A lone glutamine stood among loops rich in tyrosine and glycine at the binding site on the target, a DUF4097 domain-containing protein from Bacteroidota. Against this surface lay a helical minibinder of 65 residues.

Target sequence: MKKLILVLGMIVAGVSFATAQEFKLAKTSGRLQIYLGKVVVEGTTGNEIIFTSTDHENEKDDRAKGLRAVNGMGLEDNTGLGVNVADKGNVVEVRQLKKMNSPEVKILVPKGVIVAYEHESQYGGEAKFKNLENEIEVSANYNSVELENVTGPMTVKSVYGHVEANFSNNVKGPISIVSVYGYVDVTLPLATKADIKMSTSYGEIYAATEFKIEHDKQEGNMERYDDRVSGKINGGGMKIDLNSNYGKIYLRKK

Starting binder: ESPIEPIKVMKRDIKAVTNPEMRKRMLDIALRMMGNLAARDDPELIGHPDFQEFFAFLQELRAQQ

Modelled complex:
Amino acid sequence: MKKLILVLGMIVAGVSFATAQEFKLAKTSGRLQIYLGKVVVEGTTGNEIIFTSTDHENEKDDRAKGLRAVNGMGLEDNTGLGVNVADKGNVVEVRQLKKMNSPEVKILVPKGVIVAYEHESQYGGEAKFKNLENEIEVSANYNSVELENVTGPMTVKSVYGHVEANFSNNVKGPISIVSVYGYVDVTLPLATKADIKMSTSYGEIYAATEFKIEHDKQEGNMERYDDRVSGKINGGGMKIDLNSNYGKIYLRKK
Amino acid sequence: ESPIEPIKVMKRDIKAVTNPEMRKRMLDIALRMMGNLAARDDPELIGHPDFQEFFAFLQELRAQQ
């Protein structure tokens, strides 16, 4: 009796596992201070701050095995993501190693952490803040700021950048948003109860007519105002202050 | 407050920027600001030497892109 030998042709699937590098800290409170030119910050229900990079190549440098990158200021890449993460107890600081090229980092943040962002160099990109019930503090030069599905409270300033903020139904104050030379574009729930102040120098203010702010002119779906609006939405409540020096302000309904 | 001082500040800052990508974004921001200022139709502003010089500077920078 001869055994039947099956020759099985192997199809090599070209699917490489690209494992995203991760760095994790067990933190549920305190402050996350970010000094990155590019970042995406997103809320999590977990109990860890999680750093990842989606554009970082997982190329191996066999000569660098067991070593860490260090920049000219002695800052170590202790994450493998092109960033240094320093846990100082009440504050976690995140800094990029390369001055001219920010890695693209995503940070998942538990609810109890204050999210703080600062950027001052001309080598920025953009800062994005998504799905956050956290307190947010931003000071960005040469960088636009995008906030999506956020609650506040917040203080946001951009110079040479735009600010776009889409608030969730759980919006809470105080809210302060400033752009110098850029526009401020804010989407609020129609039911928001606020004392609102909007101001610009040499720009224009546009507001959805449904907010019925107690100042005067209507034009189409948005009221156009000269350069200052101060009033109440739905009887007042939280403090909302929007400013665009030399640009436009847009207030949209959700 | 007069928009002439911010025009001078922005011209200085654009000249100091060495990153080509940031210079391009600042050019876009500056052109938007100039459009907003021009739309106010103020002949004293539009005729101001610093306004005209900045506009010429932006056009020269735009041509280099």
């Amino acid at each position: 009796m001869k055994k039947l030998i099956l020759v099985l042709g192997m199809i090599v699937a070209g699917v490489s596992f690209a494992t995203a590098q991760e760095f994790k800290l067990a933190k549920t409170s305190g402050r996350l201070q970010i000094y990155l030119g590019k970042v995406v910050v997103e809320g999590t229900t977990g109990n860890e701050i999680i750093f990842t990079s989606t554009d970082h190549e997982n190329e191996k440098d066999d000569r660098a095995k067991g070593l860490r990158a260090v920049n000219g200021m002695g800052l170590e890449d202790n994450t493998g993501l092109g960033v240094n993460v320093a846990d100082k107890g009440n504050v976690v600081e995140v800094r990029q190693l390369k001055k001219m090229n920010s890695p693209e980092v995503k940070i998942l943040v538990p609810k109890g952490v204050i999210v703080a962002y600062e950027h001052e160099s001309q080598y920025g990109g953009e800062a994005k803040f998504k799905n956050l019930e956290n307190e947010i503090e931003v000071s960005a030069n040469y960088n636009s700021v995008e906030l999506e599905n956020v609650t506040g409270p917040m203080t946001v300033k951009s110079v040479y950048g735009h600010v776009e903020a889409n608030f969730s139904n759980n919006v809470k104050g105080p809210i302060s948003i400033v752009s110098v030379y850029g526009y401020v574009d804010v989407t609020l729930p129609l039911a928001t109860k606020a004392d609102i102040k909007m101001s610009t120098s040499y720009g224009e203010i546009y507001a959805a007519t449904e907010f019925k702010i107690e100042h005067d002119k209507q034009e189409g779906n948005m009221e156009r105002y000269d350069d200052r609006v101060s009033g109440k939405i739905n009887g007042g409540g939280m403090k909302i202050d929007l400013n665009s020096n030399y640009g436009k302000i847009y207030l949209r309904k959700k | 407050e007069s928009p002439i001082e911010p025009i001078k500040v922005m011209k200085r800052d654009i000249k100091a920027v060495t990153n080509p990508e940031m210079r391009k974004r600042m050019l876009d921001i500056a052109l938007r600001m100039m459009g907003n200022l021009a739309a106010r139709d103020d002949p004293e502003l539009i005729g101001h030497p610093d306004f005209q010089e900045f506009f010429a500077f932006l056009q020269e920078l735009r041509a280099q892109q």

Each trial mutated the running best, initially the starting binder. All structures and binding effects were computed, and would need experiments to confirm them.

## Trial 1: N19L

The mutation N19L replaced a binder loop asparagine that hydrogen-bonded to target Q122 and rested against Q122 and Y123. The predicted hold on the target became far looser, and the mutation was discarded. No reliable pose emerged, but the result suggested that this loop position suited a small polar residue better than a hydrophobic one.

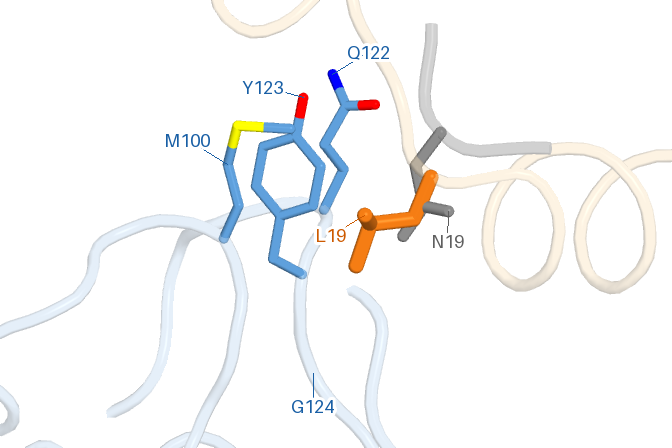
N19L laid onto the earlier pose near target Q122 and Y123, with the old side chain gray, the new one orange and target residues blue. The close-ups each come from a single predicted structure, whose polar contacts are dashed; the discussion ignores those that don't recur across predictions.

## Trial 2: R32Y and F51Y

R32Y replaced an arginine in binder helix 2 that only grazed target H162, while F51Y altered a helix 4 residue without lasting target contact. Carrying both, the modelled complex appeared more stable, and this design became the running best. Y32 lay against target H162, G182, Y183 and G247 and hydrogen-bonded to the K248 backbone. Glycines leave room for a flat ring to approach the main chain, which may have helped. Y51 stayed off the target, although the mutations were not tested separately.

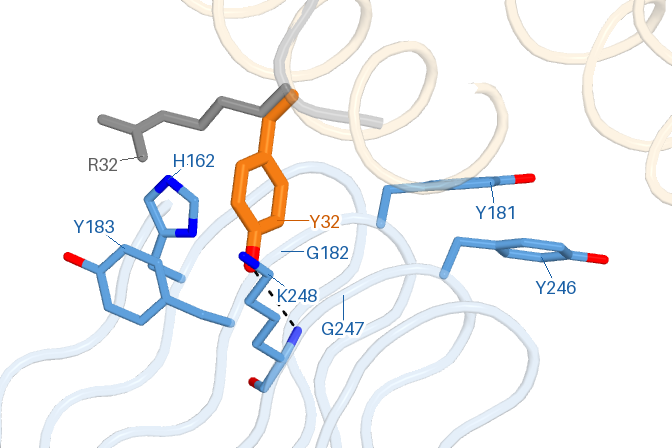
R32Y beside target H162, G182, Y183, G247 and K248.

## Trial 3: V17F, N19R and Y32R

V17F and N19R changed loop residues touching target Q122 and, for N19, Y123, while Y32R removed the ring beside target H162 and Y183. Grafting them onto the running best greatly loosened its predicted grip, and they were dropped. F17 reached target Y142, but R19 lost the hydrogen bonds to Q122 and R32 merely skimmed the surface. These losses probably outweighed the new contacts.

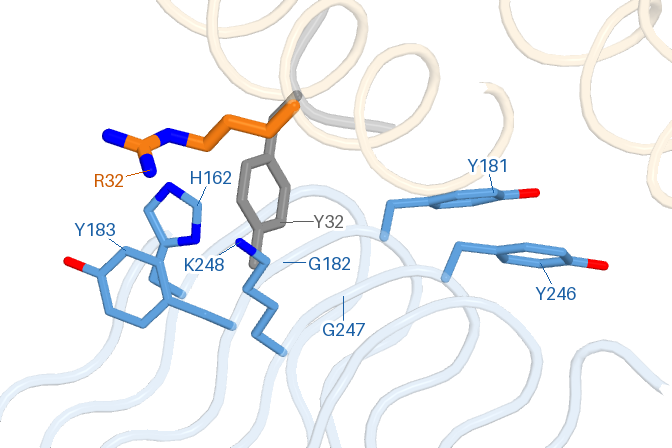
Y32R near target H162, G182, Y183 and K248.

## Trial 4: G35E

G35E replaced a helix 2 glycine that had no consistent contact with the target. It raised predicted affinity and was carried forward. E35 made no lasting contact either, so the interface did not explain the gain. Glutamate favors helices more than glycine does and may have steadied the binder.

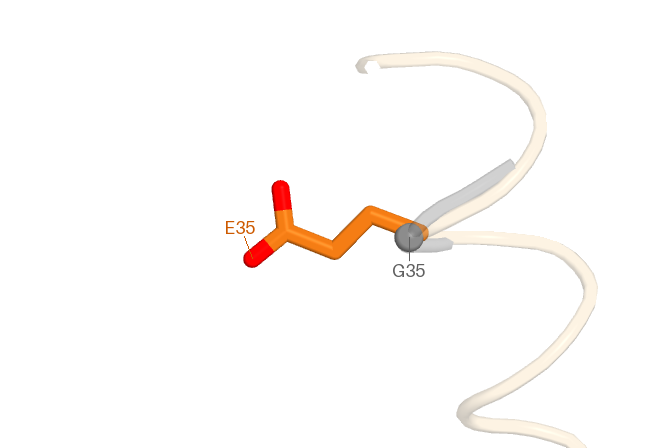
G35E on the binder, with no target residue close enough to be drawn.

## Trial 5: M10A, V17S and Y32R

M10A shortened a helix 1 methionine lying on target Y160 and Y181, V17S changed a loop residue brushing Q122, and Y32R removed the ring over target G182 and G247. Their computed effect on binding was a large reduction, and none was kept. The complex could not be modelled with confidence. Lost packing at binder positions 10 and 32 was a plausible cause.

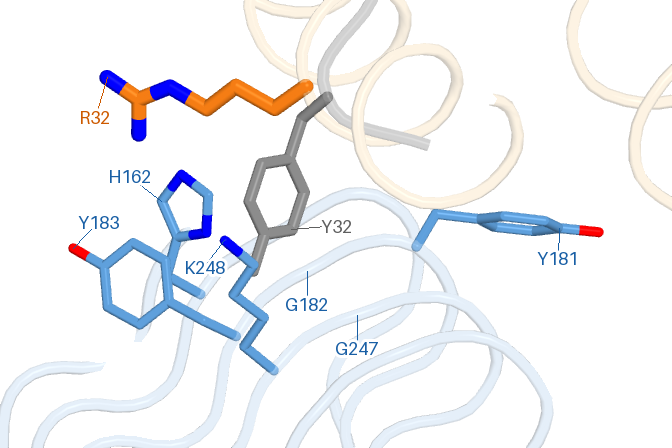
Y32R with target H162, Y181, Y183 and G247.

## Trial 6: M26I, N36R and R40N

M26I, N36R and R40N all fell in helix 2. M26 had touched target Y142 and Y160, N36 had hydrogen-bonded to the backbone of target Y246, and R40 to that of Y202 and G203. The predicted hold was much looser, so the running best stood. I26 retained its packing partners and R36 formed a salt bridge with target E204, but N40 lost the backbone bonds. Binder M22, R25 and I29 also lost contacts, suggesting a wider disturbance that the salt bridge could not offset.

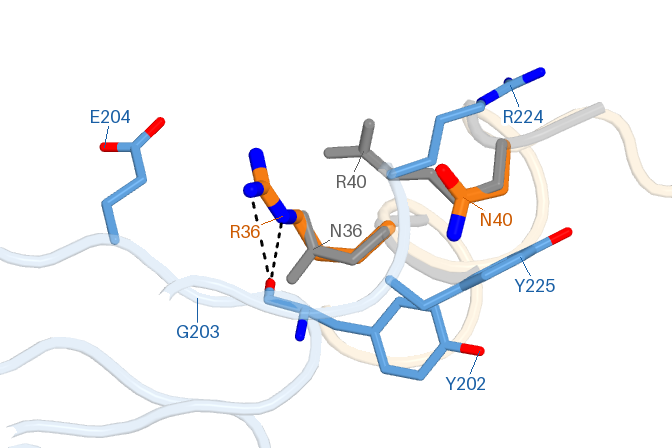
R40N and N36R near target Y202, G203, E204 and Y225, with the old binder laid onto the new pose.

## Trial 7: P3L and T18Q

P3L replaced a helix 1 proline resting on target Y202 and Y246, and T18Q a loop threonine hydrogen-bonded to target Q122 and Y123. With both, the modelled complex appeared far less stable than the running best and was set aside. L3 touched only Y202, and Q18 kept only its backbone bond to Q122. Glutamine, though polar, was perhaps too long to stand in for the threonine hydroxyl, but either mutation could have contributed.

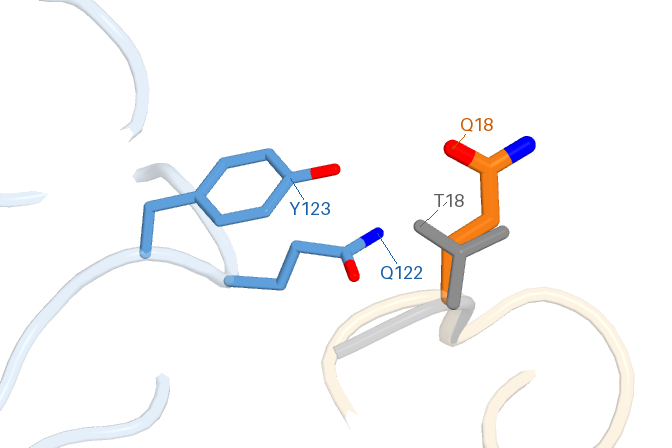
T18Q beside target Q122 and Y123.

## Trial 8: P6S, N19S and M22A

P6S altered a helix 1 contact with target Y181 and Y246, N19S a loop contact with Q122 and Y123, and M22A a helix 2 contact with Q122 and Y142. Adding them improved the predicted grip, and all three entered the running best. S6 kept its packing and gained a hydrogen bond to target Y246, S19 preserved the loop contacts, and A22 touched only Q122. Binder R25 exchanged a bond to the backbone of target G125 for one to Q122. Smaller side chains may have let the binder settle closer, though no single mutation could be credited.

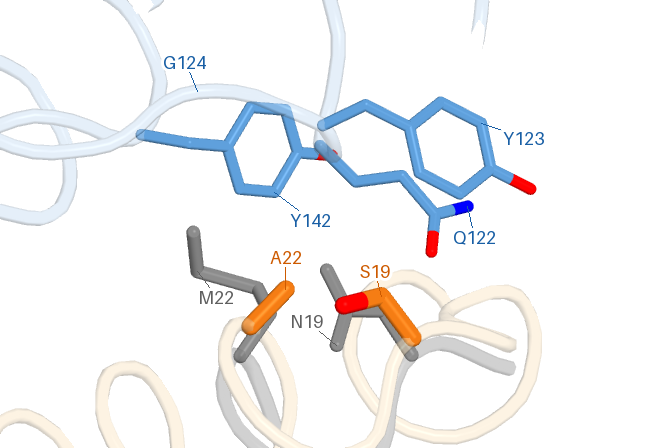
N19S and M22A near target Q122, Y123, G124 and Y142.

## Trial 9: P3D, N36D and L37Y

P3D and L37Y changed residues lying on target Y202, with L37 also touching Y246, while N36D changed the asparagine bonded to the Y246 backbone. Together they sharply lowered predicted affinity and were rejected. With no dependable pose, the cause remained uncertain. Aspartate's side chain cannot donate asparagine's hydrogen bond, and burying negative charge against aromatic rings may have been costly.

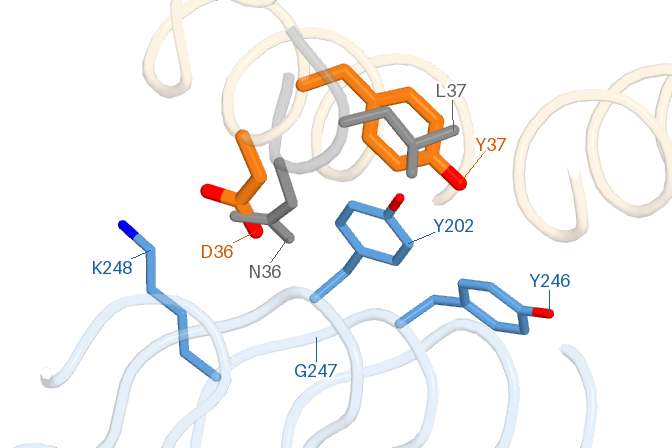
N36D and L37Y near target Y202, Y246, G247 and K248.

## Trial 10: I29K and N36F

I29K replaced a helix 2 isoleucine nestled among target Y160, G161, H162 and Y181, and N36F removed the amide bonded to target Y246. Judged against the running best, computed binding was greatly reduced, and neither was retained. F36 packed broadly around target Y202 and Y246, while K29 bonded to the Y142 backbone and left G161, H162 and Y181. The added aromatic packing apparently could not compensate for losing a central hydrophobic contact and several hydrogen bonds.

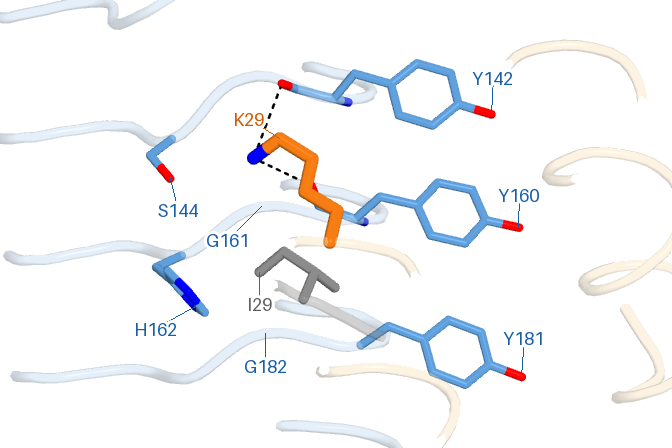
I29K among target Y142, Y160, G161, H162 and Y181.

## Trial 11: T18I and Y32K

T18I removed the hydroxyl bonded to target Q122 and Y123, and Y32K the ring beside target H162 and Y183. The predicted hold became far weaker, leaving the running best unchanged. I18 kept only its backbone bond, and K32 found no stable partner. Like arginine before it, lysine seemed a poor substitute for a flat ring, although the lost loop bonds may also have mattered.

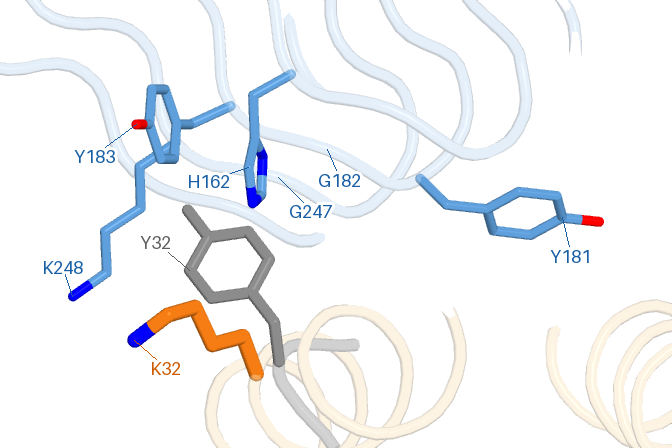
Y32K near target H162, G182, Y183 and G247.

## Trial 12: M10L, A22S and L37K

M10L altered the binder's contact with target Y160 and Y181, A22S that with Q122, and L37K that with Y202 and Y246. The complex carrying them was predicted to be much less stable and was not pursued. Its pose was too uncertain to assign contacts. A charge at position 37, or a shorter, branched side chain at position 10, may have fitted the tyrosines poorly.

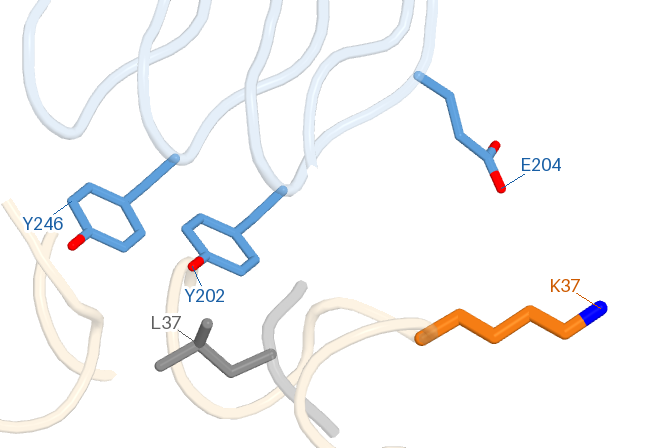
L37K laid onto the earlier pose near target Y202, E204 and Y246.

## Trial 13: D13L and R25H

D13L replaced a helix 1 aspartate hydrogen-bonded to target Y160, and R25H a helix 2 arginine bonded to the backbone of target Q122, G124 and Y142. Introducing them greatly weakened the expected grip, and both were dropped. L13 still touched Y160 but could not hydrogen-bond to it. H25 bonded to the Y142 and Y160 backbones, while binder T18 and S19 lost bonds to Q122. Arginine's reach had probably helped secure that target loop.

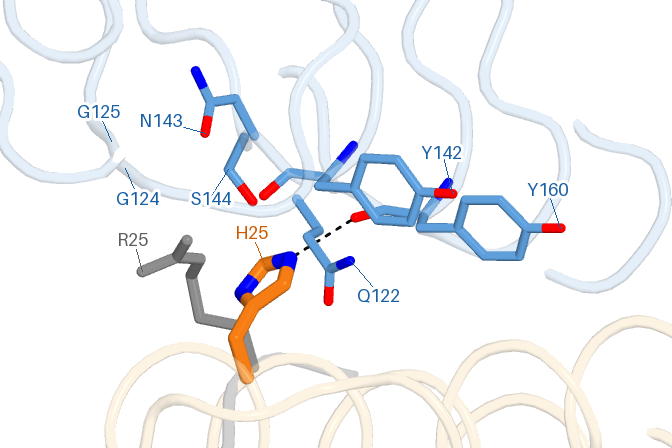
R25H near target Q122, G124, Y142 and Y160.

## Trial 14: E1D and N36H

E1D shortened the binder's first residue, which only brushed target Y202 and Y246, and N36H replaced the asparagine bonded to the Y246 backbone. The pair lowered predicted affinity and was not kept. H36 preserved that bond and added contact with target K248, while D1 grazed Y246. The contacts offered no clear explanation for the decline.

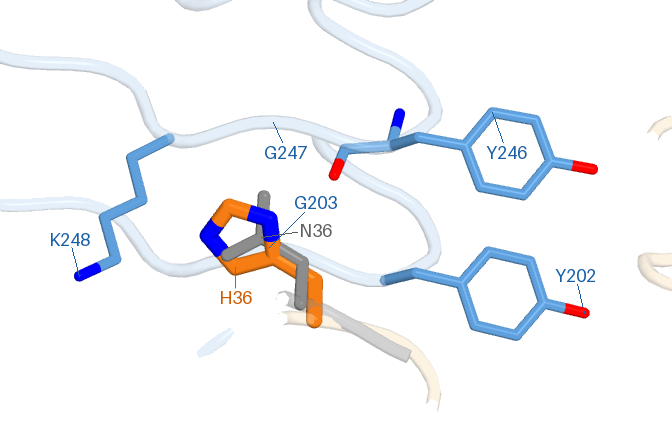
N36H beside target Y202, Y246, G247 and K248.

## Trial 15: P3L, R25S and M26Q

P3L changed the proline on target Y202, R25S the arginine bonded to target Q122, G124 and Y142, and M26Q the methionine on Y142 and Y160. The predicted effect on binding was a large reduction, so the running best stood. L3 added contact with target Y246, but S25 no longer engaged the target and Q26 lost Y160. Losing both the arginine's bonds and nonpolar packing was a likely cause.

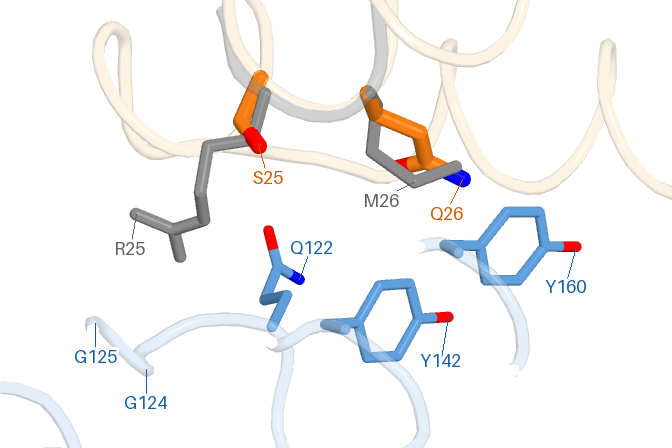
M26Q and R25S near target Q122, G124, Y142 and Y160.

## The resulting design

The best design came from trial 8 and carried P6S, N19S, M22A, R32Y, G35E and F51Y. It was predicted to bind far better than the starting binder, with a confidently modelled interface.

Final binder: ESPIESIKVMKRDIKAVTSPEARKRMLDIALYMMENLAARDDPELIGHPDYQEFFAFLQELRAQQ

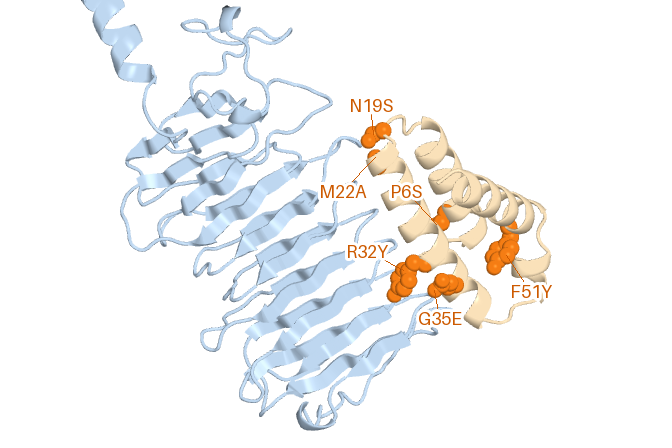
The whole final complex, with the target pale blue, the binder pale orange and side chains that differ from the start as orange spheres.

The predictions favored nonpolar side chains at binder positions 3, 10, 26, 29, 33 and 37, covering target Y142, Y160, Y181, Y202 and Y246, together with a tyrosine at position 32 over target G182 and G247. Around this core, they favored polar groups of suitable length: binder S6 and D13 for the target's tyrosines, T18 for Q122 and Y123, and R25, N36 and R40 for exposed target backbone. Small residues suited binder positions 19 and 22, and glutamate was preferred to glycine at 35.

The predictions disfavored leucine at 19, lysine or arginine at 32, charges within the nonpolar core, and replacement of T18, R25 or N36. Only N19L and G35E were tested alone, so the other preferences were inferred from combined mutations and modelled contacts.